Scientist: The target is a transcriptional regulator from Escherichia coli: MRGEGGVPEEQYWLLIEISSIHSEKVINALRDYMVFGGRRKDVCKRYGVSQSYFSCSLKRFLYIHQVVGRLVFFYMSEKDIPYAE

The starting antibody Fv, numbered sequentially along each chain, is: VH: EVQLQESGPSLVKPSQTLSLTCSVTGDSSTDGQWSWIRKFPGNKLEYMGYILSNGGTYYHPSLKSRISITRDTSKNQHYLQLSSVTTEDTATYYCANHVDGYWGEGTLVTVSA VL: DIVLTQSPATLSVTPGDSVSLSCRASQSITRGLHWYQQKSHESPRLLIKYINERASGIPSRFSGSGSGTDFTLSINSVETEDFGMYFCQQSGNDPSTFGGGTKLEIK

Co-folded model of the target and the binder:
Amino acid sequence: MRGEGGVPEEQYWLLIEISSIHSEKVINALRDYMVFGGRRKDVCKRYGVSQSYFSCSLKRFLYIHQVVGRLVFFYMSEKDIPYAE
Amino acid sequence: EVQLQESGPSLVKPSQTLSLTCSVTGDSSTDGQWSWIRKFPGNKLEYMGYILSNGGTYYHPSLKSRISITRDTSKNQHYLQLSSVTTEDTATYYCANHVDGYWGEGTLVTVSA
Amino acid sequence: DIVLTQSPATLSVTPGDSVSLSCRASQSITRGLHWYQQKSHESPRLLIKYINERASGIPSRFSGSGSGTDFTLSINSVETEDFGMYFCQQSGNDPSTFGGGTKLEIK
């Protein structure tokens, strides 16, 4: 995972939607980190999230991201074209 | 709290390079995404591109061959260069910080012979 | 590119009226839909971020709603300072795109 921005924002929100991450503060901190390239320390301070709680939440988010990447194979068939962009 | 101000020439001749500066003051936490947007006559807005604090850039595909967005972190400045301009590039140019939705005051640039 | 279609193009109202402005997207948007106000000779001002979150300092008469492809900005009891242009923006897909705007004007 790149960790300093570059995740498309729509992808971020879809991953959050299927996650068990519900804290608005953490969701905002993770968004700024994953999508807009904020630094870990800055995003935690900005939204009032401890760095340890942020790290725990980030690990859960990245795990979901990884698993979704592996699931893509099961939604594709040779006739179905996944998103090619 | 964050203040953004565009500066640069208001008149540019066709085929020249348009160069604008965005100066940022205020907020001690200014990392993240910094964008350039322009507003054409007739109120149509176009997102031109952005630069991230790590130096990564994104450019609108229609501008990719002519646009450069750079930064100088020691001066808290971001720069737009748009080469080979035509009269169709006449617009008000804004810089913006994505985090809080702040936009600069905008600067009108006219491209005319 | 995601096309945002705003309607109506112009909305003429009397102060005190309540109004709804529409933004329709060519593709589904999960959260990255925002609303701006721009008055004459001013820069855009963020009103609503992420569909329904009021930006700092924005009066409670402004609210946002919607999901999928259909989004609405609501102004409860329009005040004289509310006249001007309103536009939506999507940030979820590059390039970010803007709607064509709705002009709110005095009847």

Every structure and outcome here is a computed prediction, not a measurement.

Heavy Asn54, in CDR-H2, hydrogen-bonds to the backbone of target Glu4. Does N54P help or hurt?

Colleague: It hurts predicted binding, and no reliable pose emerges. Proline cannot donate a hydrogen bond and may distort the loop.

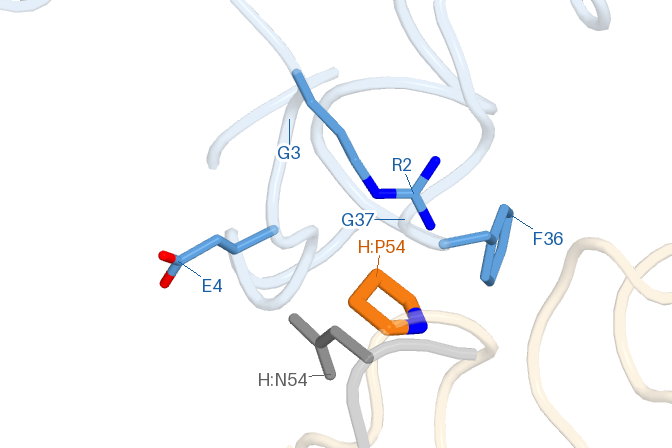
Heavy N54P near target Glu4 and Gly37, with the old side chain gray, the new one orange and target residues blue. Here and below, any dashes link polar atoms that lie close in one sampled model; the discussion ignores those that don't recur across predictions.

Scientist: Heavy Gly32, in CDR-H1, grazes target Phe36, Gly37 and Gly38. Does G32A outperform the reference, our best design so far?

Colleague: No, it is predicted to underperform. Alanine brushes only Phe36, and although heavy Asp100 gains a salt bridge to target Arg46, the methyl may fit this turn poorly.

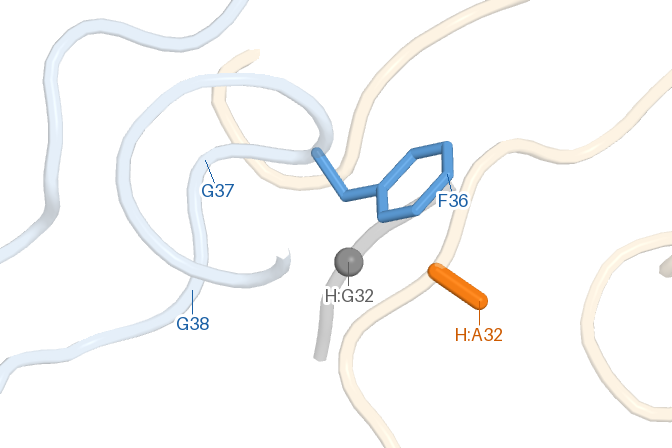
Heavy G32A beside target Phe36, Gly37 and Gly38.

Scientist: Light Tyr50, in CDR-L2, hydrogen-bonds to target Glu9 and packs against target Glu9, Trp13 and Arg31. Does Y50W change the hold?

Colleague: Yes, the modelled hold is far weaker, with no dependable pose. Tryptophan lacks the hydroxyl and is probably too bulky here.

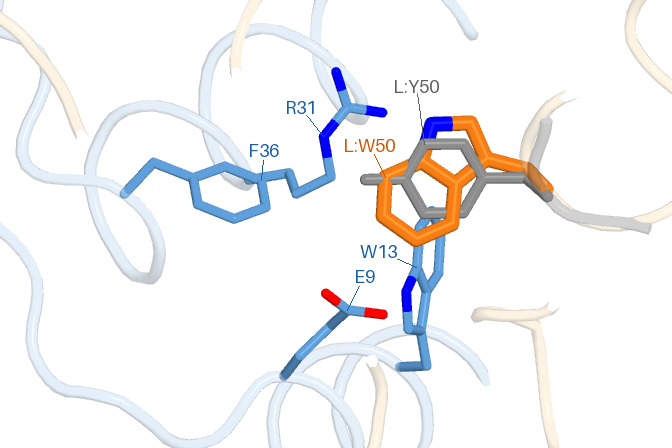
Light Y50W among target Glu9, Trp13 and Arg31.

Scientist: Light Gly32, in CDR-L1, just brushes target Trp13. What's the verdict on G32S?

Colleague: Favorable: stronger predicted binding, so this becomes the reference. Serine hydrogen-bonds to target Glu9 and Trp13, which likely outweighs a lost bond from heavy Ser53 to target Gly37.

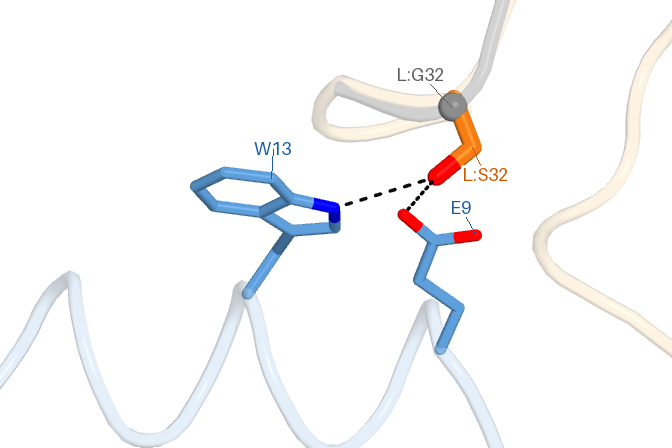
Light G32S with target Glu9 and Trp13.

Scientist: Heavy Val99, in CDR-H3, rests against target Phe36. Does V99P help or hurt?

Colleague: It helps in the predictions, and we carry it forward. Proline keeps that packing, while heavy His98 gains a hydrogen bond to target Glu9. A stiffer loop may position that neighbor better.

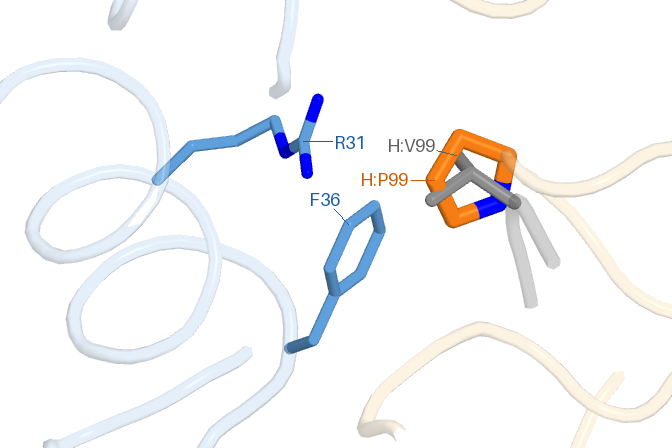
Heavy V99P near target Arg31 and Phe36.

Scientist: Heavy His98 now bonds to target Glu9 and packs against Phe36. Does H98Y beat the reference?

Colleague: No, predicted performance is on par, so histidine stays. Tyrosine keeps both contacts and adds packing on Glu9; apparently either polar ring can do the job.

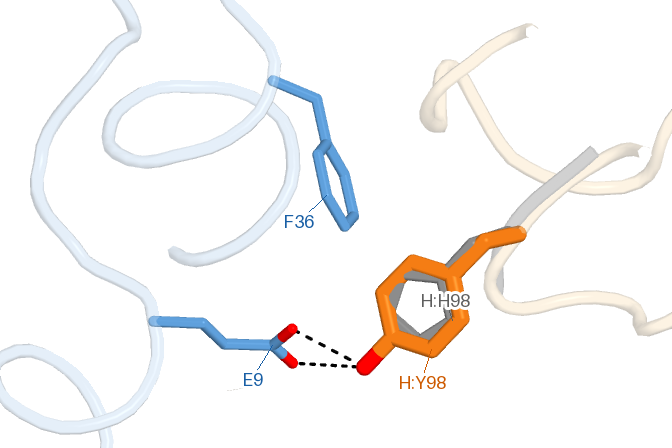
Heavy H98Y with target Glu9 and Phe36.

Scientist: Heavy Asp31, in CDR-H1, salt-bridges target Arg46, packs on Gly38 and sits near the like-charged Asp32. In CDR-L3, light Ser91 grazes target Glu9, and light Gly92 bonds backbone to backbone with Glu9 and Glu10. Do heavy D31K, light S91Y and light G92N together change the hold?

Colleague: Yes, the predicted hold is much weaker. Lysine bonds to target Tyr47 but trades the salt bridge for mere packing and approaches the positive target Arg31. Tyrosine still only grazes Glu9, and asparagine keeps the backbone bond to Glu10 but not Glu9. Repulsion and lost bonds may contribute, though no single swap can be blamed.

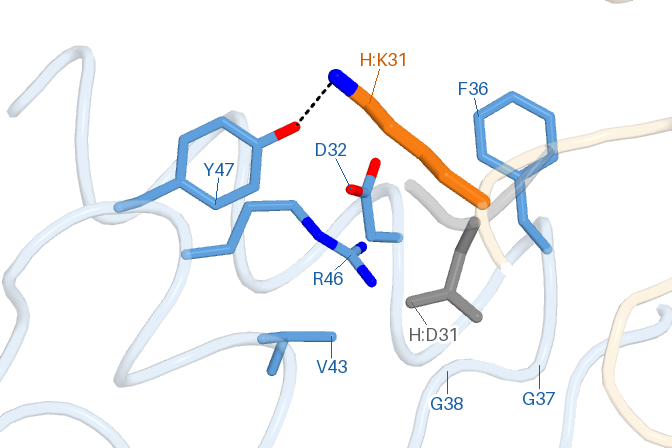
Heavy D31K, one of this variant's swaps, near target Asp32, Arg46 and Tyr47.

Scientist: Light Arg31, in CDR-L1, lies against target Trp13. What's the verdict on R31L?

Colleague: Unfavorable: far weaker predicted binding. Leucine still packs on Trp13, so the contacts don't explain the drop. Arginine's positive charge may suit the aromatic ring and this acidic helix.

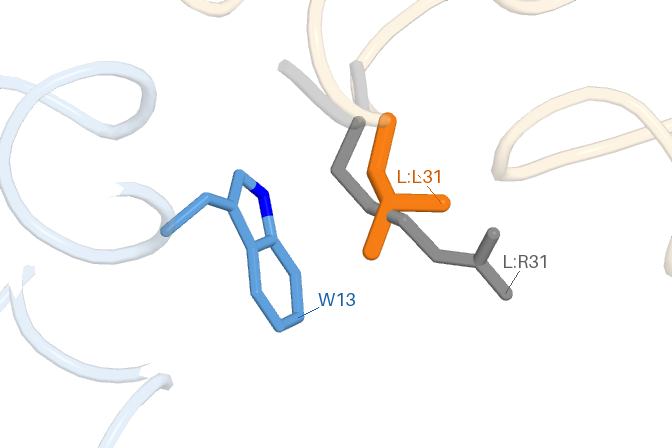
Light R31L against target Trp13.

Scientist: Light Ser32 hydrogen-bonds to target Glu9 and Trp13. Does S32N help or hurt?

Colleague: It badly hurts predicted binding, leaving no trustworthy pose. Asparagine is polar too, but probably too large where glycine and serine fit.

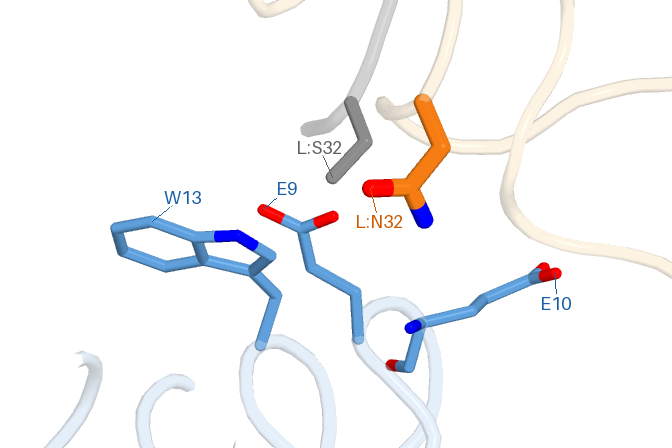
Light S32N near target Glu9, Glu10 and Trp13.

Scientist: Light Thr30, in CDR-L1, bonds to target Glu10 through backbone and side chain, and packs on Trp13. Does T30M outperform the reference?

Colleague: No, it falls far behind in the predictions. Methionine keeps the packing but loses the Glu10 bonds, and heavy Asp31 loses its bridge to target Arg46. Threonine's hydroxyl probably helps anchor the loop.

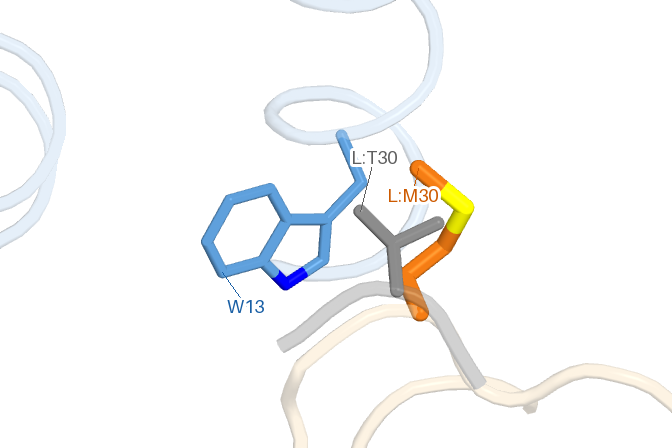
Light T30M beside target Trp13, with the old binder overlaid on the new pose.

Scientist: Heavy Asn54 bonds to target Glu4's backbone and, in this reference, packs against Arg2. Does N54T alter the hold?

Colleague: Yes, the modelled hold weakens. Threonine keeps the bond and packs on Glu4 and Gly37 instead of Arg2. The contacts give no clear reason; like proline, branched threonine may suit this loop less well than asparagine.

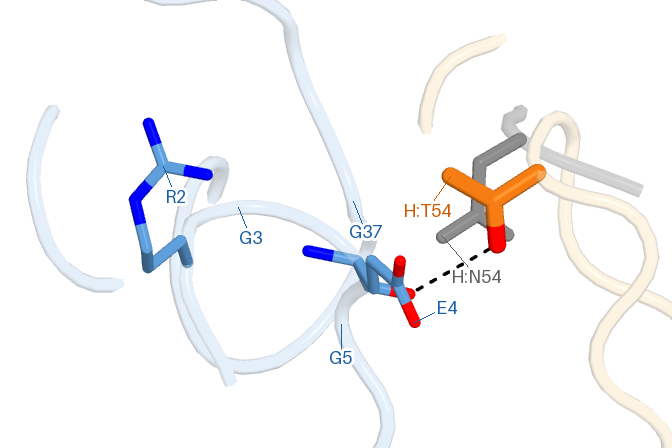
Heavy N54T near target Arg2, Glu4 and Gly37.

Scientist: Light Arg31 packs on target Trp13. Light Tyr50 bonds to target Glu9 and Arg31 and packs on Glu9 and Trp13. Light Asn93, in CDR-L3, leans on target Glu10. What's the verdict on light R31F, Y50W and N93S together?

Colleague: Unfavorable: much weaker predicted binding, with no reliable pose. Y50W did similar damage alone and may be enough to explain this, so we cannot judge the other two.

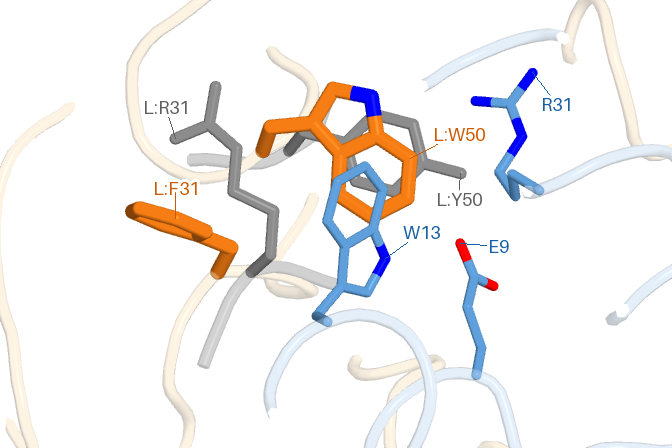
Light Y50W and R31F near target Glu9, Trp13 and Arg31, with the variant overlaid on the earlier pose.

Scientist: Light Gly92 pairs its backbone with those of target Glu9 and Glu10. Does G92R help or hurt?

Colleague: It sharply hurts predicted binding. The pose shifts, the backbone bonds vanish, and arginine packs on target Trp13 instead. That close approach probably leaves little room for a side chain, even one opposite in charge to the glutamates.

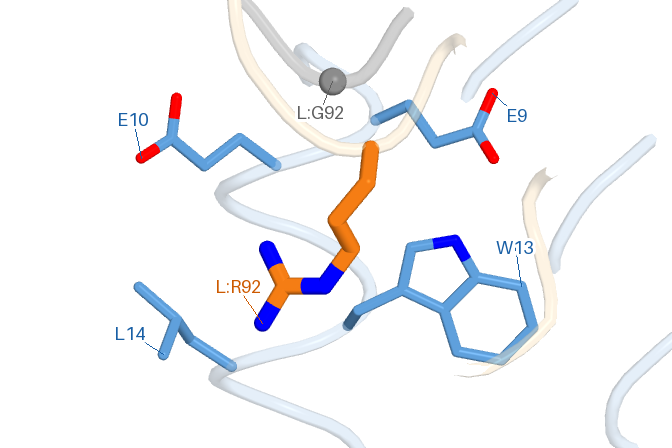
Light G92R near target Glu9, Glu10, Trp13 and Leu14.

Scientist: Heavy Asp31 bridges to target Arg46 near Asp32 and Gly38. Heavy Ser53, in CDR-H2, grazes target Arg2 and Phe36. Heavy His98 bonds to target Glu9 and packs on Phe36. Do heavy D31L, S53A and H98R together beat the reference?

Colleague: Yes, this variant is predicted to outperform it and takes its place. Leucine packs on target Asp42 and Arg46, removing a negative charge near Asp32, while heavy Asp100 takes over the Arg46 bridge. Alanine bonds backbone to backbone with Phe36. Arginine salt-bridges Glu9 and still packs on Phe36. Better charge matching is plausible, but no swap can take the credit alone.

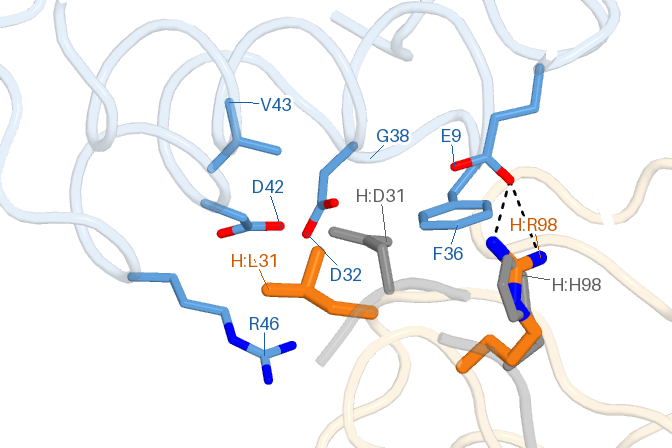
Heavy D31L and H98R with target Glu9, Phe36, Asp42 and Arg46.

Scientist: Light Asn93 now only skims target Glu10. Does N93K change the hold?

Colleague: Not really; the predicted hold is about the same, so asparagine stays. Lysine packs on Glu10 without forming a salt bridge, which may be why its charge adds little.

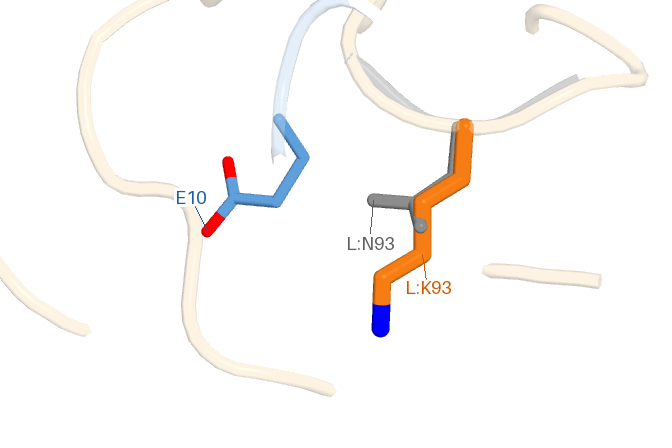
Light N93K beside target Glu10.

Scientist: Which design is best overall?

Colleague: The one carrying light G32S and heavy D31L, S53A, H98R and V99P. It is predicted to bind far better than the start, with a confidently modelled interface: VH: EVQLQESGPSLVKPSQTLSLTCSVTGDSSTLGQWSWIRKFPGNKLEYMGYILANGGTYYHPSLKSRISITRDTSKNQHYLQLSSVTTEDTATYYCANRPDGYWGEGTLVTVSA VL: DIVLTQSPATLSVTPGDSVSLSCRASQSITRSLHWYQQKSHESPRLLIKYINERASGIPSRFSGSGSGTDFTLSINSVETEDFGMYFCQQSGNDPSTFGGGTKLEIK

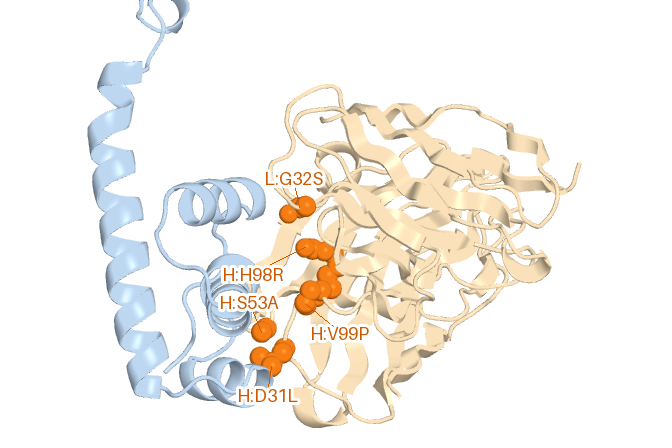
The final complex, with the target pale blue, the binder pale orange and side chains differing from the start as orange spheres.

Scientist: What does this target want from a binder?

Colleague: Around target Glu9, Glu10 and Trp13, the predictions favor a close, polar fit from the light chain: small hydroxyls at Thr30 and Ser32, Arg31 against the tryptophan, Tyr50 for bonding and packing, and Gly92 for backbone pairing.

On the heavy chain, they favor Pro99 against target Phe36, Gly32 beside it, and Asn54 reaching target Glu4. As a group, they also favor Arg98 opposite target Glu9, Ala53 by Phe36, and nonpolar Leu31 against Asp42 and Arg46, with heavy Asp100 supplying the salt bridge.

They argue against enlarging light Ser32, Tyr50 or Gly92, making light Thr30 or Arg31 hydrophobic, and replacing heavy Asn54 with proline or threonine.